# Designing a minibinder against ParB

A phenylalanine on a helix of bacterial ParB, a chromosome partitioning protein, marks the site studied here. ParB is the target, and the binder is a helical protein of 89 residues. Every structure and binding effect below is predicted by computation, not measured in a laboratory.

Target sequence: MRQQYHFRLSDEGLLSWDVFRLIRLTADLPVKQVALGDINELDEAFWYDLGGAKPTCRNVLEHAKLINQADLSYPIILCHQGRVMDGMHRVCKAKMLGHTSISAVQFTEHIAPDHIGVEAEQLPY

Starting binder: VSDSFDDFIERLYKYFSEYGDNNGKYLFKSKSELKSFFRDNFKSGDPDAFADAILKLFKKLGYSDEFAKFFLYFFYRNLDEFKEAFKNQ

A model of the two together, with the target as the first chain:
């Protein structure tokens, strides 16, 4: 449901990026292959580290459905430091299929959040 | 000649027919409906306005965020084609 925003915690509160804006900004960036071994988020509590969601069996089931439905024909989005901003379900699908790499676009500079210190439920959708 | 616009609409309609089926709910029931939607929502030449209009339609019909992202990637990476189709309208 909230796949429209990418979130990170910061000293200034919750940071959020509108993923639709990120897609617009990356349209002219070259697509490259990134090794799945370099995507550290595979070993992190990526969907659960913000304190709101719990990895219940129902929650895990919903993520499994999203992984199964993921479309590898479009690239994931990486920040300038190589961290995932969009496409974690695609990363998981590529891993499950036995791929060693995934198509990505990567920003060359820091992209300012759309919102700082705004709770997820208060964001425009 | 307007052949390029009709050809563009046909290709776009095939795209929505192939990828846009949501439990028998199609985004557009005909090429004419798609053509009207395109004209109504791209007339300003503002691609962001068109993208916003089609995202609202996706939400109204219950399409997934994953489908919306796929379409936006397709749309913005082919934006010159969309702009040319409108000019040839």
């Amino acid at each position: 449901m909230r796949q429209q925003y990418h979130f990170r915690l910061s000293d200034e509160g919750l940071l959020s990026w509108d993923v639709f804006r990120l897609i617009r900004l990356t349209a002219d960036l070259p697509v490259k292959q990134v090794a799945l071994g370099d995507i550290n988020e595979l070993d992190e509590a990526f969907w659960y580290d913000l304190g709101g969601a719990k990895p219940t069996c129902r929650n895990v089931l919903e993520h499994a459905k999203l992984i199964n439905q993921a479309d590898l024909s479009y690239p994931i989005i990486l920040c300038h430091q190589g961290r995932v901003m969009d496409g974690m379900h695609r990363v998981c699908k590529a891993k499950m299929l036995g791929h060693t790499s995934i198509s990505a676009v990567q920003f060359t500079e820091h992209i300012a959040p759309d919102h700082i210190g705004v709770e997820a439920e208060q964001l425009p959708y | 000649v307007s052949d390029s616009f009709d050809d563009f609409i046909e290709r776009l309609y095939k795209y929505f027919s192939e990828y846009g089926d949501n439990n028998g709910k199609y985004l557009f029931k005909s090429k004419s409906e798609l053509k009207s939607f395109f004209r109504d929502n791209f007339k300003s030449g503002d691609p962001d306005a068109f993208a916003d209009a089609i995202l609202k339609l996706f939400k109204k019909l219950g399409y997934s965020d994953e489908f919306a992202k796929f379409f936006l990637y397709f749309f913005y990476r082919n934006l010159d084609e969309f702009k040319e189709a409108f000019k040839n309208q």

That phenylalanine is the target's F20, and the binder's L55 and L72 rest against it. Each design mutates the reference, meaning the best binder so far, and is compared with it. Mutations always refer to the binder.

## Helix 4 and the target's hydrophobic face

Where is K69T, in helix 4, predicted to land relative to the reference?

Result: Below it. Lysine lies along the target's V19 and I23 and forms a salt bridge with its D86. Threonine only grazes them, so it is probably too short for this spot.

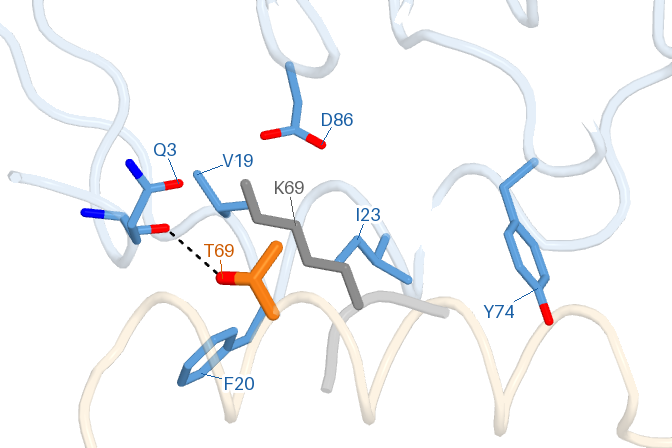
K69T near the target's V19, I23 and D86, with the old side chain gray, the new one orange and target residues blue. Dashes in these pictures mark polar contacts in a single prediction; a bond that most other predictions lack is treated as absent in the text.

What's the computed binding verdict on K69W?

Result: Strongly unfavorable. The variant cannot be placed reliably on the target, so its contacts are unknown. A rigid, uncharged ring may be unable to follow lysine's path to the target's D86.

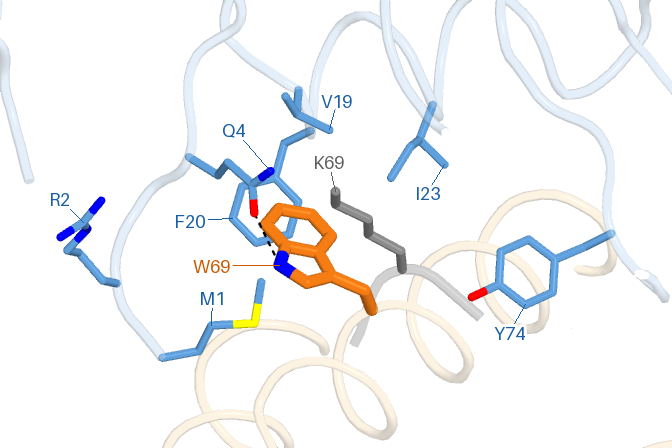
K69W near the target's V19, F20, I23 and Y74.

Is L55F/Y73F/R77Q expected to bind more strongly or more weakly?

Result: More weakly. On helix 3, F55 still meets the target's F20. On helix 4, F73 keeps the target's Y74 and P75 but loses I23. Arginine 77 hydrogen-bonds to the target backbone at T26, A27 and L29, whereas glutamine reaches only L29. Either loss could matter.

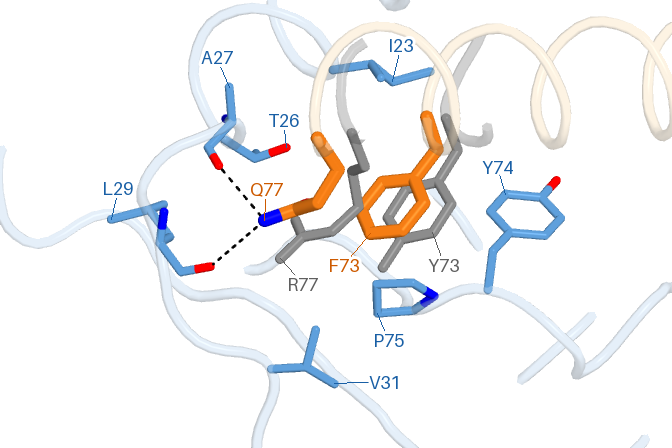
Y73F and R77Q near the target's I23, T26, A27, L29, Y74 and P75.

What's the verdict on R77Y?

Result: Unfavorable, with much weaker predicted binding and no dependable bound arrangement. Arginine offers hydrogen-bond donors on a flexible stalk, well suited to backbone carbonyls. Tyrosine's stiff ring probably fits this corner poorly.

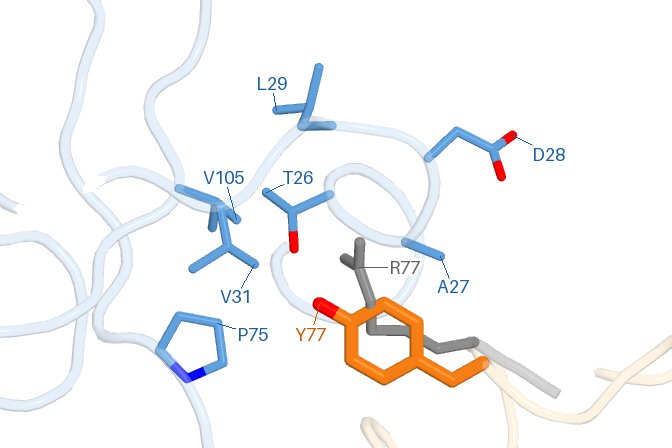
R77Y, laid onto the reference's pose, near the target's T26, A27 and L29.

Where does K69E land in the predictions?

Result: On par with the reference, which is retained. Lysine pairs with the target's D86 but sits near its positive R90. Glutamate reverses this, pairing with R90 while sitting near D86. It also keeps the target's V19 and I23 and hydrogen-bonds to its Y74. With both charges nearby, reach seems to matter more than sign.

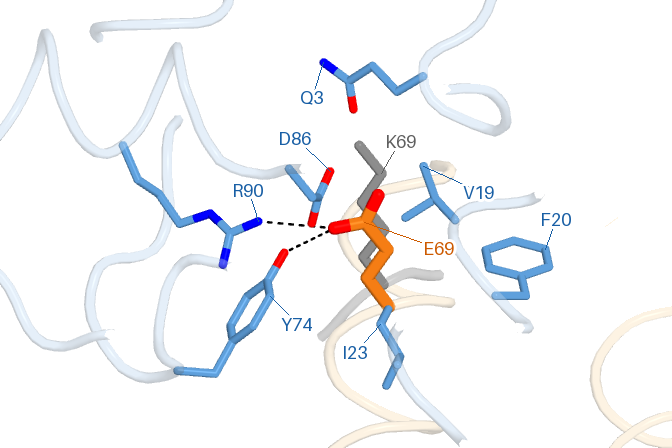
K69E near the target's Y74, D86 and R90.

What's the modelled binding verdict on Y73K?

Result: Strongly unfavorable, with no trustworthy complex to inspect. The tyrosine ring sits among the target's I23, Y74 and P75. Lysine probably fails because it swaps a flat surface for a charge in largely nonpolar surroundings.

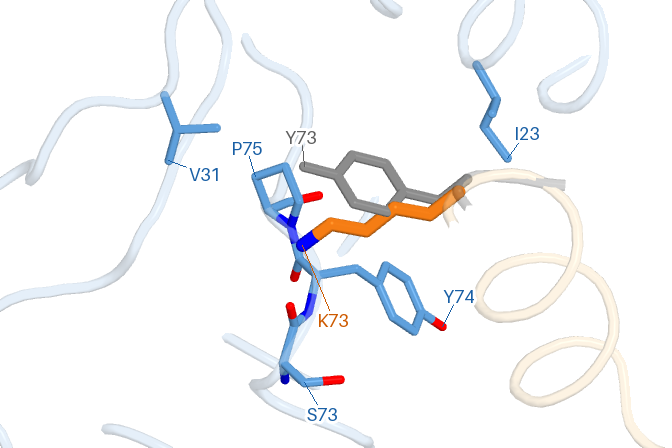
Y73K, laid onto the reference's pose, near the target's I23, Y74 and P75.

Stronger or weaker: which describes predicted binding for D48S/L55Q/R77Y?

Result: Far weaker, and the binder finds no convincing placement. On helix 3, D48 only skims the target's R24, while L55 covers its F20. R77Y does similar damage alone, so this design says little about the other mutations.

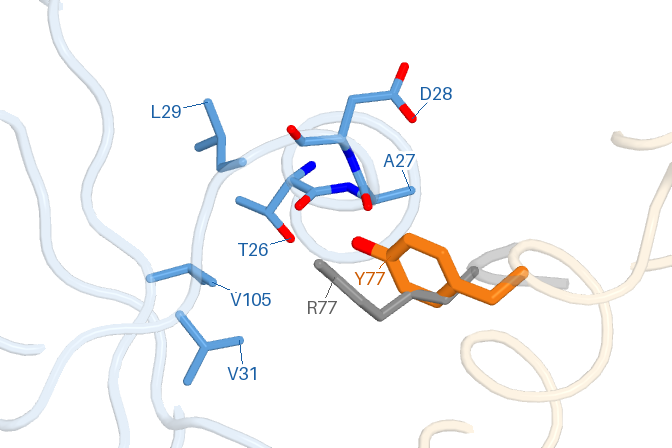
R77Y, laid onto the reference's pose, beside the target's T26, A27 and L29.

## The rim and the target's chain ends

What's the verdict on D65S/Y73H/R77E, all in helix 4?

Result: Neutral. Predicted binding is about unchanged, and the reference stays. Serine 65 meets the target's M1, which aspartate only brushes. Histidine 73 preserves the ring contacts with the target's I23, Y74 and P75. Glutamate 77 holds nothing consistently, so arginine is dispensable in this combination, perhaps because other changes compensate.

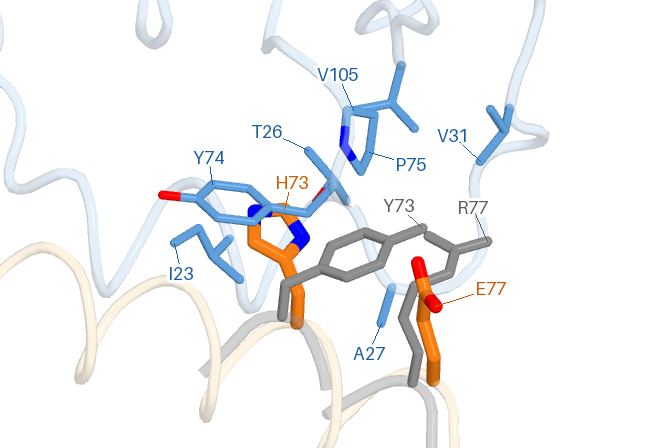
Y73H and R77E near the target's I23, T26, A27, Y74 and P75.

Where is K59Q, in helix 3, predicted to land?

Result: Level with the reference, and it is not kept. Lysine hardly reaches the target's Y125. Glutamine leans on the target's R2, while the binder's F70 leaves the target's D71. This looks like an even trade at the rim.

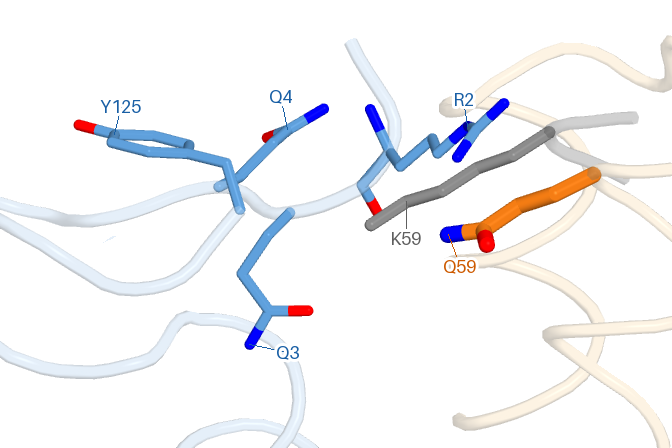
K59Q near the target's R2 and Y125.

What's the computed binding verdict on L55W/K59D/K69D?

Result: Unfavorable. Tryptophan 55 meets the target's Q4 instead of F20, and D59 stays peripheral. Aspartate 69 keeps the target's I23 but loses V19 and sits near the like-charged D86. Unlike the longer glutamate, it makes no salt bridge with the target's R90, a plausible part of the loss.

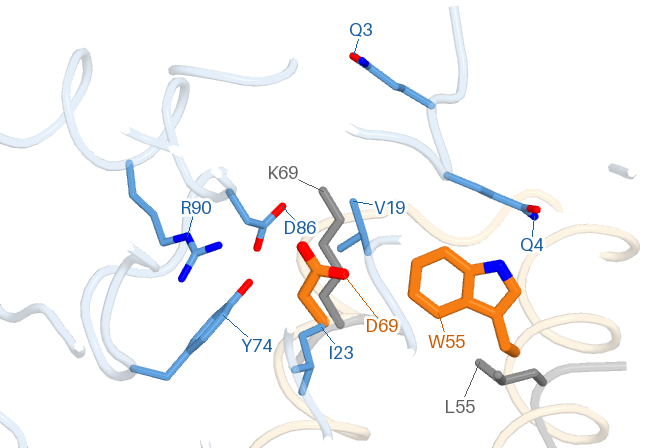
K69D and L55W near the target's Q4, I23, D86 and R90.

Should D48H/L55F/E66K bind more strongly or more weakly, by prediction?

Result: More weakly. Histidine 48 settles against the target's R24, F55 keeps its F20, and K66 on helix 4 gains a hydrogen bond to its Q69. The binder's R77 loses the target's A27, but the contacts do not clearly explain the decline.

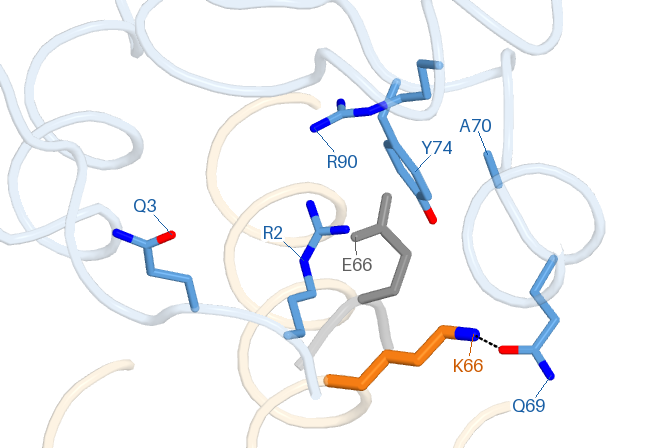
E66K near the target's Q69, A70 and Y74.

What's the verdict on D52R/K59F/R77F?

Result: Unfavorable, with weaker predicted binding. On helix 3, R52 gives up aspartate's faint contact with the target's R24, and F59 just grazes its M1. Phenylalanine 77 touches the target's A27 and P75 but cannot hydrogen-bond to its backbone, a possible cost.

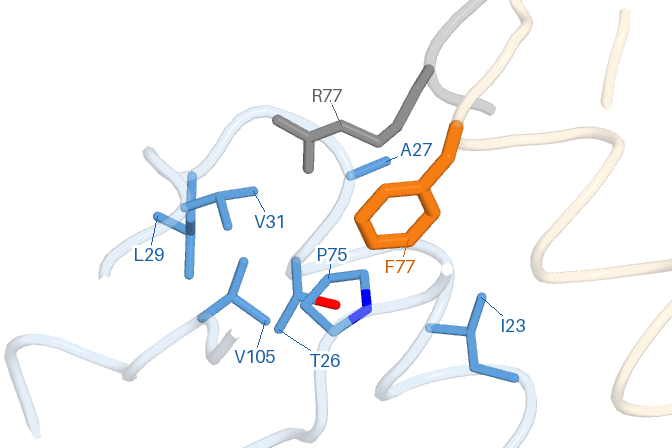
R77F near the target's T26, A27, L29 and P75.

## Around position 65 and along helix 4

Where does D65H land in the predictions?

Result: Above the reference, which it replaces. Aspartate hovers by the target's N-terminal residues, whereas histidine rests against the target's Q4 and F20. A largely neutral ring probably suits that surface better than a carboxylate. The gain comes even though the binder's R77 loses the target's A27.

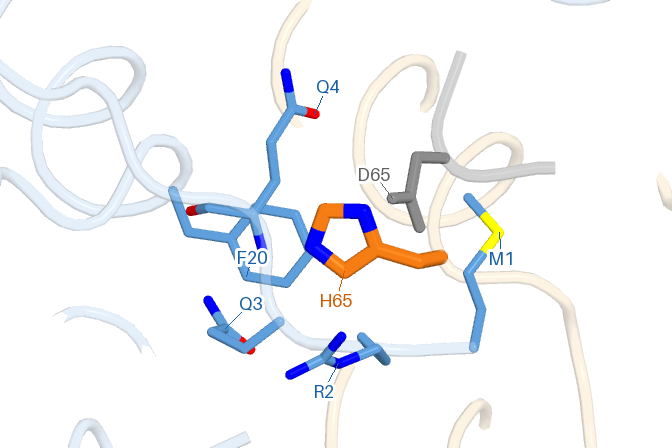
D65H near the target's M1, Q4 and F20.

What's the modelled binding verdict on Y15K/R39E/Y76W?

Result: Indifferent, so the D65H reference stands. On helix 1, K15 gains a salt bridge with the target's D71, while position 39 on helix 2 remains uninvolved. On helix 4, W76 keeps the target's R24 but loses A27. The binder's H65 also shifts from the target's Q4 and F20 to R2. Gains and losses may cancel.

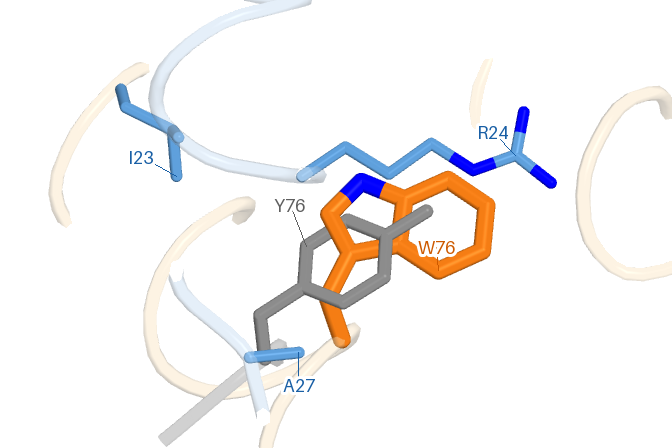
Y76W near the target's I23, R24 and A27.

Is predicted binding stronger or weaker with Y15L/D48N/F70L?

Result: Neither; it is about equal, and the mutations are dropped. Leucine 15 loses a marginal contact with the target's Y74, and N48 remains at the fringe of its R24. Leucine 70 meets the target's Y74 as phenylalanine does, suggesting that a ring is optional there.

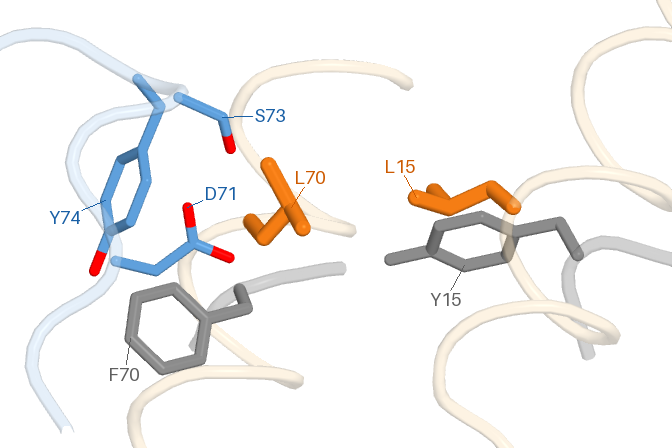
F70L and Y15L near the target's D71, S73 and Y74.

What's the verdict on H65L/F74N/L79V, all in helix 4?

Result: Favorable. Predicted binding improves, and this becomes the reference. Leucine 65 keeps the target's Q4 and F20, while N74 and V79 make no lasting contact across the interface. The binder's L55 and F58 gain the target's M1, and its E66 bonds to the target backbone at D71. A more hydrophobic cover for F20 is a plausible reason, but no design separates these mutations.

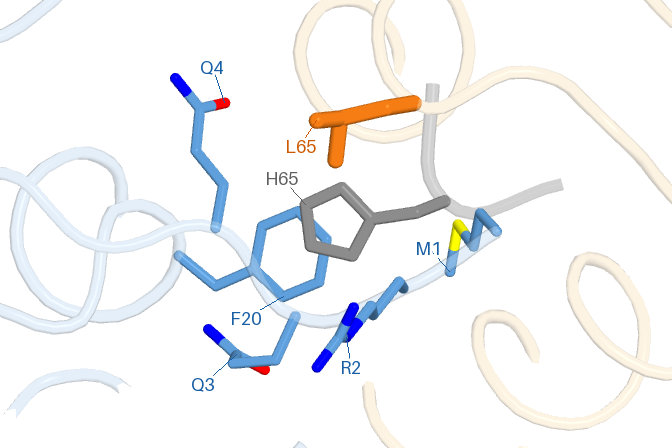
H65L near the target's M1, Q4 and F20.

Where is L65G/E66L/K69Y predicted to land?

Result: Far below the reference, with the binder shifted on the target. Glycine 65 abandons the target's Q4 and F20 and may destabilize the helix. Leucine 66 loses the hydrogen bonds to the target's D71 and Y74. Tyrosine 69 hydrogen-bonds to the target's D86 and R90, but the salt bridge is gone. Any of these could contribute.

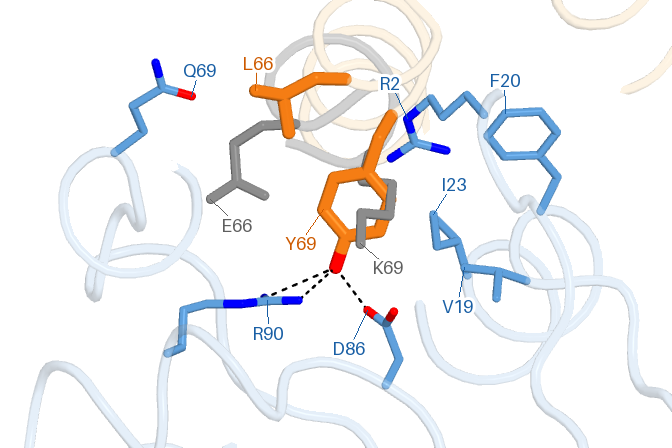
K69Y and E66L near the target's R2, V19, I23, D86 and R90.

What's the computed binding verdict on R77F alone?

Result: Strongly unfavorable. Arginine's hydrogen bonds to the target backbone at T26 and L29 give way to a ring contact with its P75. Farther off, the binder's E66 loses the target's D71. Since glutamate is tolerated in one combination, an awkward aromatic ring may matter as well as the missing bonds.

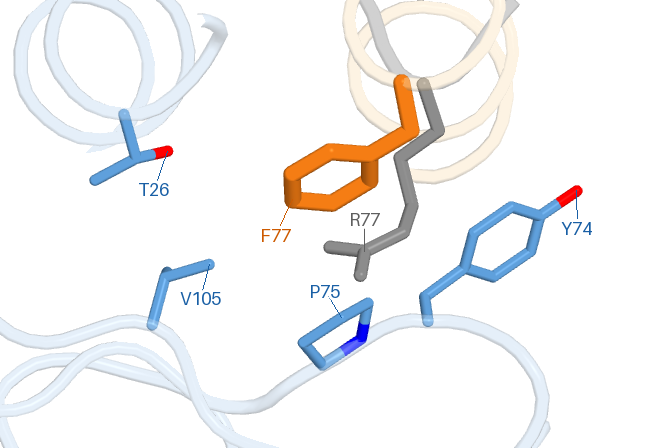
R77F near the target's T26, Y74 and P75, with the old binder laid onto the new pose.

Stronger or weaker: what is expected of D48N/L55D/F70M?

Result: Weaker. Asparagine 48 loosens its contact with the target's R24, while M70 keeps the target's Y74. Aspartate 55 forms a salt bridge with the target's R2 but leaves F20, as does the binder's A68. The new charge pair probably cannot repay the lost hydrophobic cover.

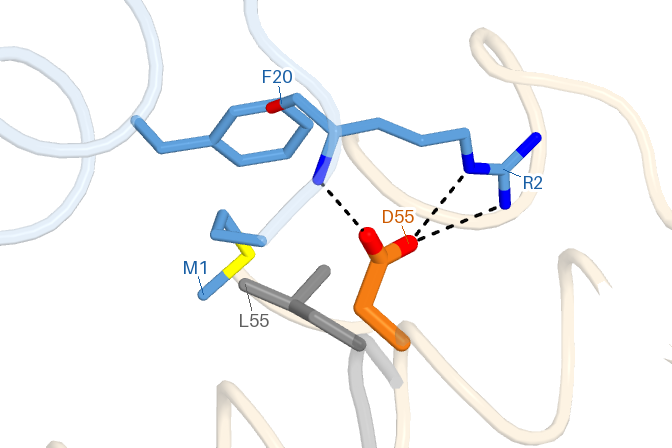
L55D near the target's M1, R2 and F20.

## What this target wants

The best design carries D65L/F74N/L79V relative to the start, reached through D65H. It is predicted to bind far better than the starting binder, and its interface is modelled with confidence.

Final binder: VSDSFDDFIERLYKYFSEYGDNNGKYLFKSKSELKSFFRDNFKSGDPDAFADAILKLFKKLGYSLEFAKFFLYNFYRNVDEFKEAFKNQ

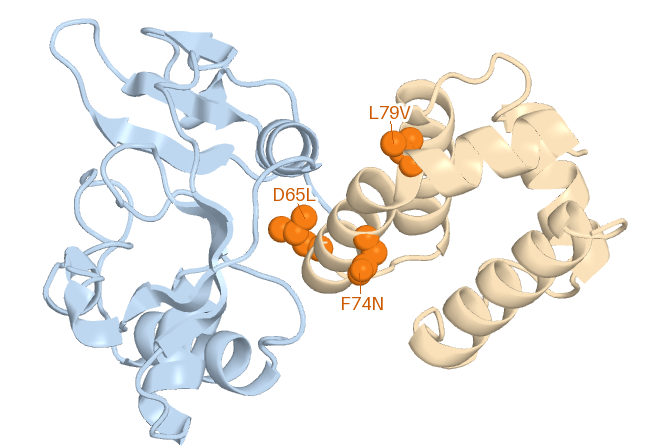
The final complex, with the target pale blue, the binder pale orange and side chains that differ from the start as orange spheres.

The predictions favor hydrophobic cover over the target's F20 and M1, supplied by the binder's L55, F58, L65, A68 and L72. At binder position 65, histidine outperforms aspartate, and leucine appears in the best design. Every design that replaces L55 fares worse, though always with other mutations present.

Binder position 69 seems to need a long, flexible, charged side chain, lysine or glutamate, that crosses the target's V19 and I23 to reach D86 or R90. Position 73 favors a ring against the target's Y74 and P75. Arginine suits position 77, where it bonds to the target backbone at T26 and L29. The binder's E66 adds hydrogen bonds to the target's D71 and Y74, and its Y76 rests on the target's R24. Positions 15, 59 and 70 appear more forgiving.

The predictions argue against short or aromatic side chains at binder position 69, lysine at 73 and aromatics at 77. They also caution against trading hydrophobic cover on the target's F20 for a salt bridge at the rim.